# Reading a minibinder interface on a Streptomyces DUF5753 protein

The surface covered by the binder is a largely hydrophobic stretch of helices, bordered by charged side chains, strands and loops. It belongs to a DUF5753 domain-containing protein from Streptomyces, and the 89-residue minibinder meets it with its second and third helices. All structures and outcomes here are computed, so each verdict reflects a predicted interface and no measured affinity.

Target sequence: MSDEMAVIAARCRAEGGLTKATLGELREQLGYGKLGKWVLVEVAEAIKDAGLGYFPLAPLDPKHNETPRKEQSVWIFDASEGDLRCQVIEIVLDPRDYLDEDVRSILNGVAGGDSEALTAEQKLERIREIVSPDTSA

Starting binder: QLAGMSEEEKEEIYDEFEMNFIDTIANGLKKAKSPEDLKELLEKALKMIIKFRKTMDEEDFEKFYEEFAEDIIIDVLLLIKKLERLQSQ

Folding the sequences together gives this model.
């Protein structure tokens, strides 16, 4: 668990689950003065460790961003489990893993309120429906 | 679908998809009056993305996303924001 992105995470929650952050400020959260390729990798990992996601992917990918600049930015989003926003963003970021029925299930409220009443078996069944490799292939 | 096309022809297809995507959302937002209308619009938008993904191999998809992913995600998040606003009224 990382506290390094606590400021960004708090800002993200305060702004409705989506905020914009520059590479400069992200590296500062980790205590770095420069944007090297290892810093980009560590920033991306720290974002994920904080329960956040980011897009686009390229600014924090050393293969696609060989000359990182502090003014470059990414959007940061709350990647909390069960959040409609998170589920929808994951569909957009990697559509291969989803079918039309997955979309309908998510939007028809399978995620809303149900988790409060679900048994362990029901939670496992919902997880299988969302992440099944056979249905996502 | 994209197989056999030049890179320039692929770029035209990407631009056309994004224009259609934006038009779909804009027109749907003008007509939407209830949370259910916005859920249906969001479902349509996500299905467009899933369908379009099937036309591309991994390399094409990565190129498409480098150029268009931010705009697509922002549009989808605006739909979610409006849905949340209507549900809270």
């Amino acid at each position: 668990m990382s506290d390094e992105m606590a400021v960004i995470a708090a800002r993200c929650r305060a702004e409705g689950g989506l905020t914009k952050a520059t590479l400069g400020e992200l590296r500062e959260q980790l205590g770095y003065g420069k944007l090297g390729k290892w810093v980009l990798v560590e920033v991306a990992e720290a974002i994920k460790d904080a329960g956040l996601g980011y897009f686009p992917l390229a600014p924090l990918d050393p293969k696609h961003n060989e000359t990182p600049r502090k003014e470059q930015s990414v959007w940061i989003f709350d990647a909390s489990e069960g959040d409609l926003r998170c589920q929808v963003i994951e569909i957009v970021l990697d559509p291969r893993d989803y079918l039309d029925e997955d979309v309908r299930s998510i939007l028809n409220g399978v995620a809303g309120g149900d988790s409060e009443a679900l048994t362990a078996e029901q939670k496992l069944e919902r997880i299988r429906e969302i992440v099944s490799p056979d249905t996502s292939a | 679908q994209l197989a056999g096309m030049s890179e320039e022809e692929k770029e035209e297809i990407y631009d056309e998809f994004e224009m259609n995507f934006i038009d779909t959302i804009a027109n749907g937002l003008k007509k939407a009056k209830s949370p259910e209308d916005l859920k249906e619009l969001l479902e349509k938008a996500l299905k467009m993305i899933i369908k379009f993904r099937k036309t591309m191999d991994e390399e094409d998809f990565e190129k498409f996303y480098e150029e268009f992913a931010e705009d697509i995600i922002i549009d989808v998040l605006l739909l979610i924001k409006k849905l949340e606003r209507l549900q809270s009224q």

Substitutions are always in the binder. Each variant is compared with the parent, the best design so far.

## Variant 1

Q: What happens with Lys47 to Asp in helix 2, plus Glu58 to Lys and Glu84 to Asp in helix 3?

A: The modelled interface deteriorates sharply, and the binder cannot be placed reliably. In the parent, Lys47 rests against target Asp100, while Glu58 and Glu84 form salt bridges with target Arg96 and Arg85. Both charge reversals plausibly create repulsion, and the shorter Asp84 may fall short of its partner.

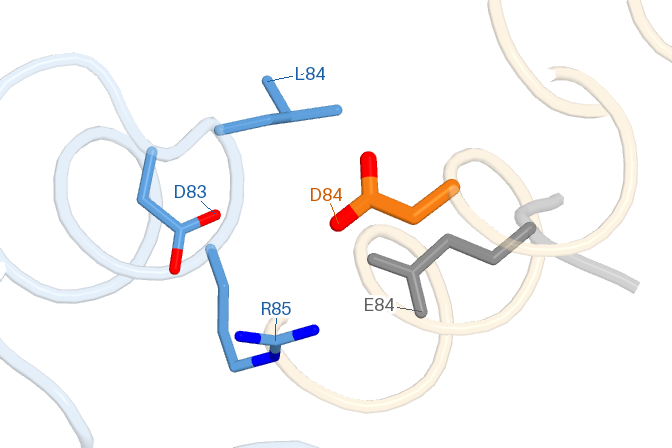
Glu84 to Asp on the parent's pose near target Leu84 and Arg85, with the old side chain gray, the new one orange and target residues blue. Dashes in these pictures mark polar contacts in a single prediction; some don't hold up in repeat predictions, and the text doesn't count them.

## Variant 2

Q: How does the binder fare with Glu43 to Asp and Glu58 to Asp?

A: It scores far below the parent, with no dependable placement. Glu43 normally pairs with target Arg104 and lies against target Val103 and Leu107, while Glu58 pairs with target Arg96. Aspartate keeps the charge but is a carbon shorter, so reach may matter at one or both sites.

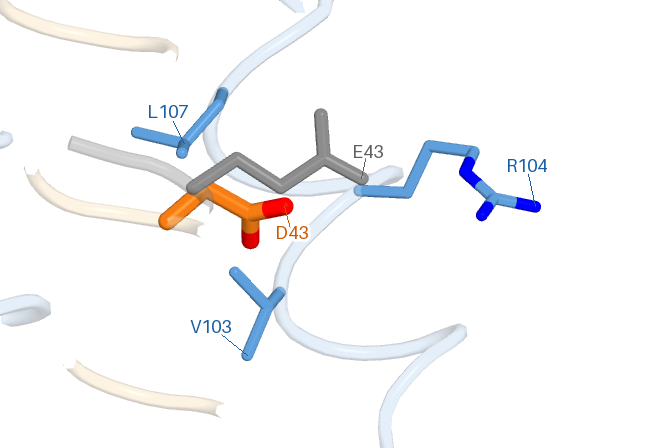
Glu43 to Asp on the parent's pose, beside target Val103, Arg104 and Leu107.

## Variant 3

Q: What follows from Arg53 to Gln in helix 2?

A: The modelled interface deteriorates, and its geometry becomes uncertain. Arg53 lies against target Pro95 and Arg96. Glutamine removes a like-charge pairing, but its smaller side chain may cover the proline less well.

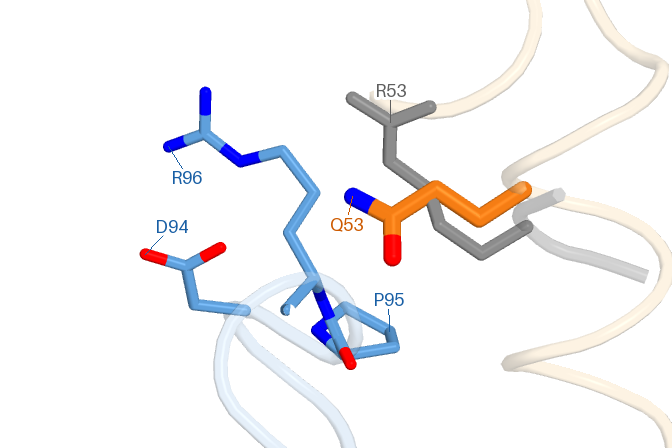
Arg53 to Gln on the parent's pose, near target Pro95 and Arg96.

## Variant 4

Q: Where do Glu43 to Arg, Arg53 to Lys and Phe61 to Tyr leave the design?

A: Far below the parent, without a trustworthy pose. Arg43 would replace the salt bridge to target Arg104 with likely repulsion. Lys53 and Tyr61 also alter side chains that meet target Pro95, so the cause is not isolated.

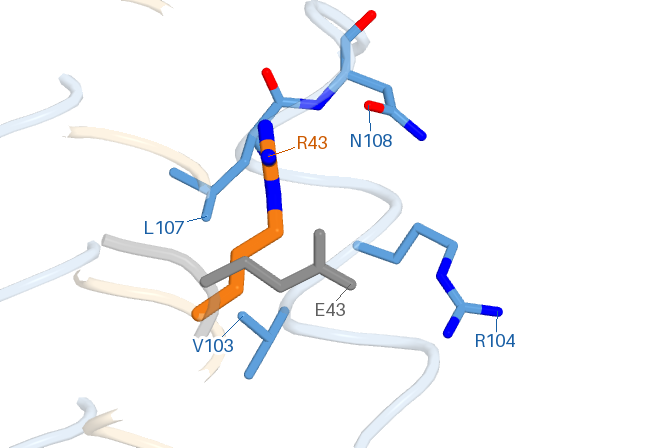
Glu43 to Arg on the parent's pose, facing target Val103, Arg104 and Leu107.

## Variant 5

Q: What is the effect of Pro35 to Ile and Lys51 to Arg, both in helix 2?

A: The modelled interface improves. Neither original residue touches the target consistently, whereas Ile35 meets target Gly112 and Arg51 forms a salt bridge with target Asp100. Either could help, although binder Glu70 loses its hydrogen bond to target Trp75. This variant becomes the parent.

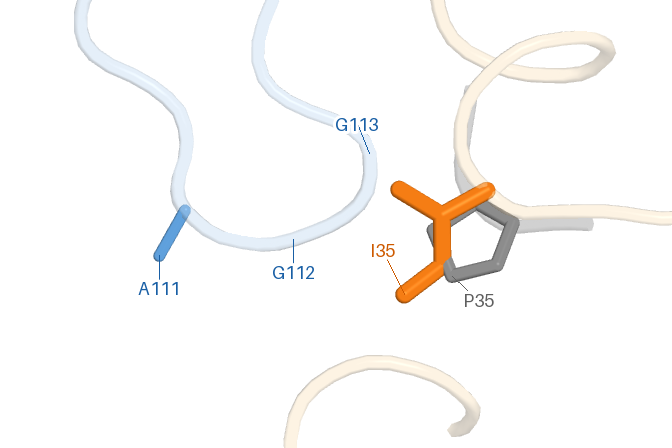
Pro35 to Ile beside target Ala111, Gly112 and Gly113, with the old binder laid onto the new pose.

## Variant 6

Q: How do Ile35 to Val and Arg53 to Trp compare with the parent?

A: The variant scores about level with it and is not kept. Val35 gives up target Gly112 and only grazes target Ala111. Trp53 still covers target Pro95, shedding both the contact and the like-charge pairing with target Arg96. Gains and losses may cancel, and bulk may matter more than charge at position 53.

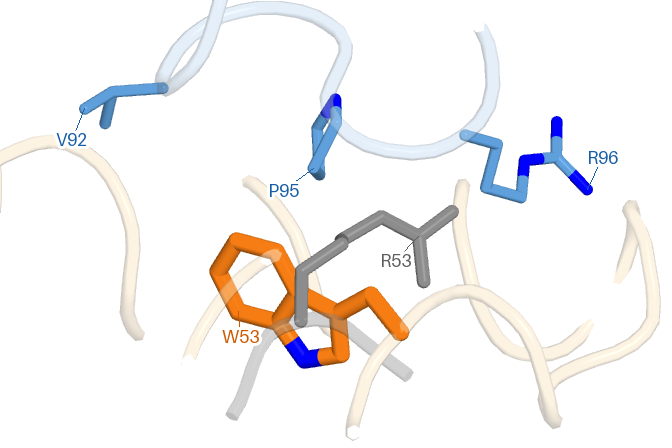
Arg53 to Trp near target Val92, Pro95 and Arg96.

## Variant 7

Q: What comes of Glu36 to Met, Leu42 to Arg and Glu84 to Asp?

A: The modelled interface deteriorates badly, leaving no credible pose. In the parent, Glu36 merely brushes target Gly113, and Glu84 lies near the like-charged target Asp83. Leu42 nestles among target Leu84, Val88 and Leu107, so burying a charge there is the likeliest problem.

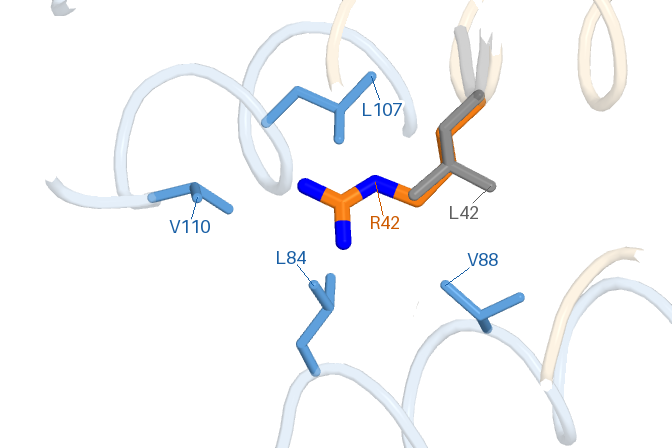
Leu42 to Arg on the parent's pose, among target Leu84, Val88 and Leu107.

## Variant 8

Q: What do Phe61 to Arg and Tyr65 to Ser do in helix 3?

A: They put the design far below the parent, with its placement unresolved. Phe61 lies along target Asp94, Pro95 and Arg96. Tyr65 covers target Val92 and Pro95 and hydrogen-bonds to the Val92 backbone. Losing both rings probably uncovers this patch, and serine is likely too short to keep the bond.

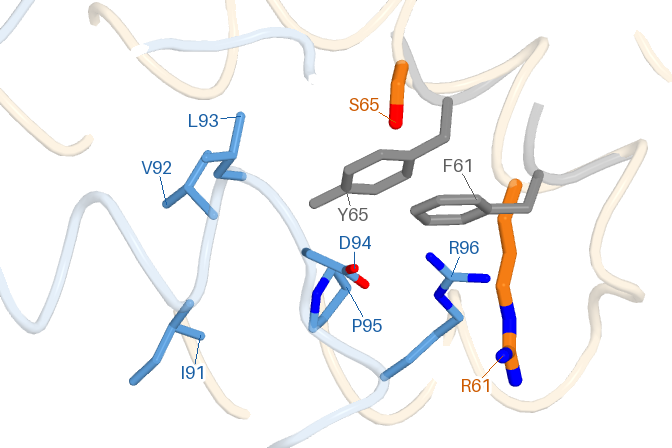
Phe61 to Arg and Tyr65 to Ser on the parent's pose, along target Val92, Pro95 and Arg96.

## Variant 9

Q: How does the design respond to Leu42 to Ile, Ile74 to Leu and Ile80 to Val?

A: It scores above the parent and replaces it. Ile42 keeps target Leu107 but releases target Leu84 and Val88. Val80 stays against target Val88 while trading target Arg85 for Leu84. Leu74 reaches target Trp75, where isoleucine only skimmed target Leu18. These hydrophobic shapes may fit better together, but none can be credited alone.

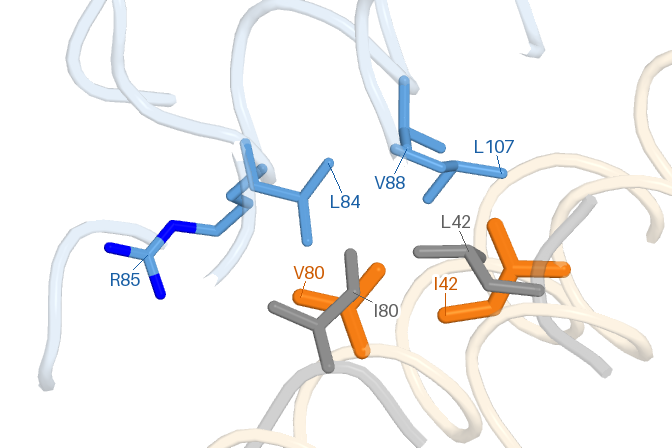
Leu42 to Ile and Ile80 to Val around target Leu84, Val88 and Leu107.

## Variant 10

Q: What results from Ile42 to Val, Ile49 to Lys and Arg53 to Leu?

A: A large deterioration of the modelled interface, with no reliable pose. Lys49 puts a charge where isoleucine meets target Val92 and Pro95, which is probably costly. The smaller Val42 and Leu53 may also loosen contact with target Leu107 and Pro95, respectively.

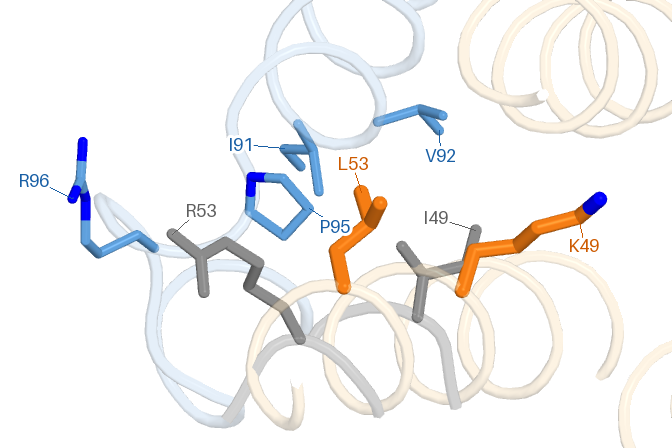
Ile49 to Lys and Arg53 to Leu on the parent's pose, near target Val92, Pro95 and Arg96.

## Variant 11

Q: How do Arg51 to Ser, Leu74 to His and Val80 to Leu fare together?

A: The variant scores below the parent. Ser51 loses the salt bridge to target Asp100, and His74 leaves target Trp75 for a glancing touch on target Phe55. Leu80 adds contact with target Arg85, but this apparently cannot offset the losses, which include binder Lys39's hold on target Val110.

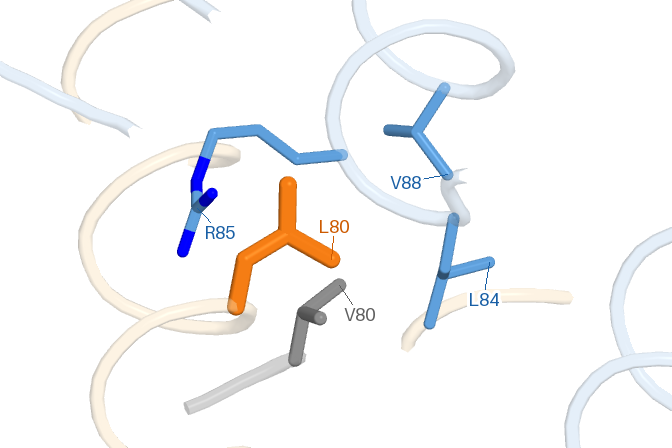
Val80 to Leu beside target Leu84, Arg85 and Val88.

## Variant 12

Q: What happens with Val76 to Leu in helix 3?

A: The modelled interface deteriorates steeply, and no convincing pose emerges. Val76 sits against target Val88. Leucine is also hydrophobic but longer, which suggests that this spot has little spare room.

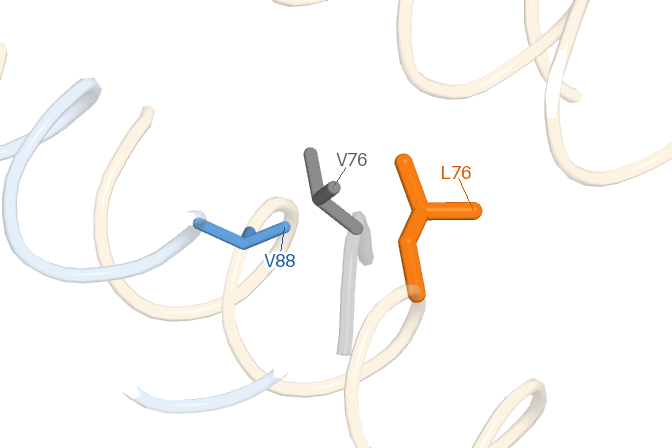
Val76 to Leu on the parent's pose, opposite target Val88.

## Variant 13

Q: What is the effect of Ala69 to Gln in helix 3?

A: The modelled interface improves greatly, making this the new parent. Alanine has no lasting target contact. Glutamine reaches target Pro56 and Leu93 and hydrogen-bonds to the backbone of target Leu57, while binder Glu66 gains contact with target His64. A long side chain with a polar tip appears to anchor the helix to this loop.

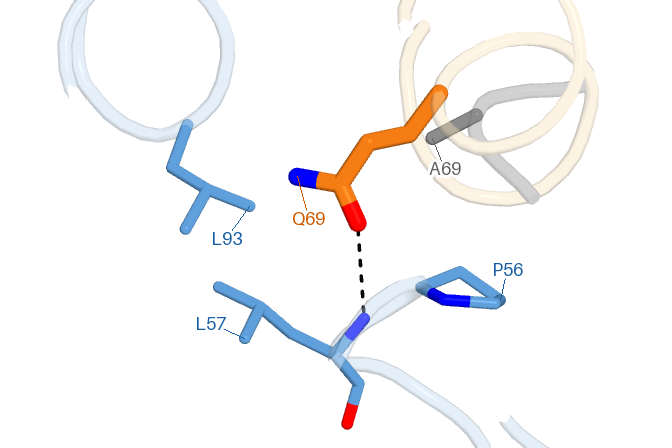
Ala69 to Gln near target Pro56, Leu57 and Leu93.

## Variant 14

Q: Where do Leu46 to Met, Ile73 to Leu and Leu83 to Val leave the binder?

A: Far below the parent. Met46 adds target Val92 to leucine's contacts with target Val88, Ile91 and Val103. Leu73 loses target Leu93, and Val83 moves from target Val110 to Leu84. The pose shifts, taking binder Ile35 off target Gly112 and breaking binder Lys39's hydrogen bonds to the target backbone. Repacking the center may therefore dislodge the edge.

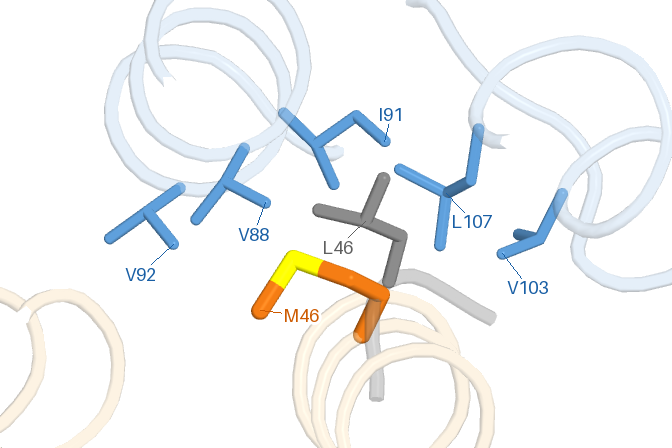
Leu46 to Met among target Val88, Ile91, Val92 and Val103.

## Variant 15

Q: What follows from Arg51 to Lys and Gln69 to Trp?

A: The modelled interface deteriorates heavily. Lys51 keeps the charge but loses the salt bridge to target Asp100. Trp69 hydrogen-bonds to the backbone of target Val92, abandoning target Pro56, Leu57 and Leu93, and binder Tyr65 and Ile72 stop packing against that valine. The bulky ring probably disturbs its neighbors, though both substitutions may contribute.

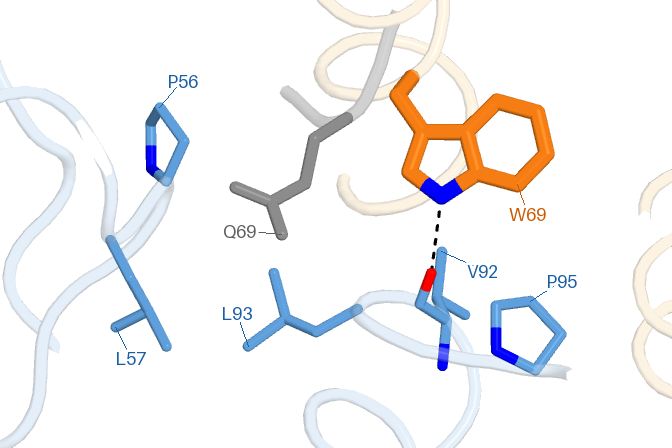
Gln69 to Trp near target Pro56, Leu57, Val92 and Leu93.

## Variant 16

Q: How does the design fare with Leu46 to His and Glu84 to Gln?

A: It scores far below the parent, and its position is uncertain. Glu84 hardly reaches target Arg85 in this parent, whereas Leu46 is enclosed by target Val88, Ile91 and Val103. A polar ring in that hydrophobic hollow is the more plausible cause.

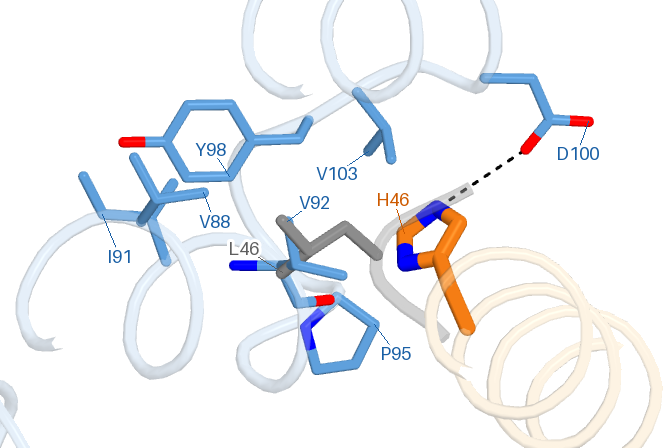
Leu46 to His on the parent's pose, among target Val88, Ile91 and Val103.

## The final design

Variant 13 is the best overall, scoring far above the start with a confidently predicted interface. It carries Pro35 to Ile, Leu42 to Ile, Lys51 to Arg, Ala69 to Gln, Ile74 to Leu and Ile80 to Val.

Final binder: QLAGMSEEEKEEIYDEFEMNFIDTIANGLKKAKSIEDLKELIEKALKMIIRFRKTMDEEDFEKFYEEFQEDIILDVLLLVKKLERLQSQ

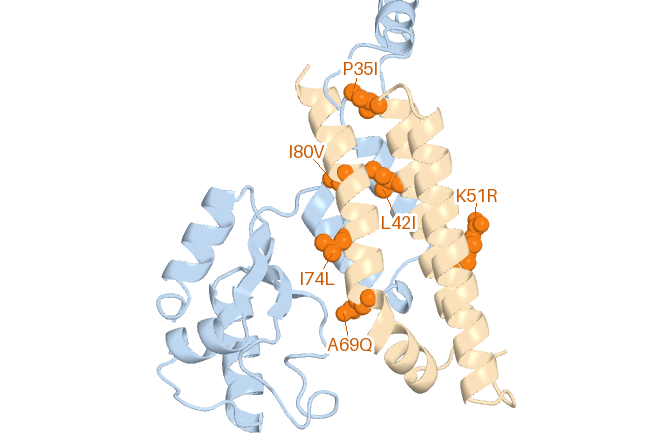
The final complex, with the target pale blue, the binder pale orange and side chains that differ from the start as orange spheres.

## What this target wants

The predictions favor a closely fitted hydrophobic center. Binder Ile42, Leu46, Ile49, Val76 and Val80 cover the target's helical face around Val88, Val92 and Leu107, while binder Ile73, Leu74 and Leu77 extend toward target Phe55 and Trp75. Large side chains at binder positions 53, 61 and 65 suit the patch from target Val92 to Arg96.

At the rim, the predictions favor polar side chains with enough reach. The clearest case is binder Gln69, bonding to the backbone of target Leu57. Binder Glu43, Arg51 and Glu58 pair with target Arg104, Asp100 and Arg96, respectively, and binder Lys39 holds the backbone of target Leu107 and Val110.

The predictions disfavor extra length at binder position 76 and glutamine at 53. On the weaker evidence of combined substitutions, they also argue against charged or polar groups in the center, tryptophan at 69, and shortening or reversing the side chains that form salt bridges.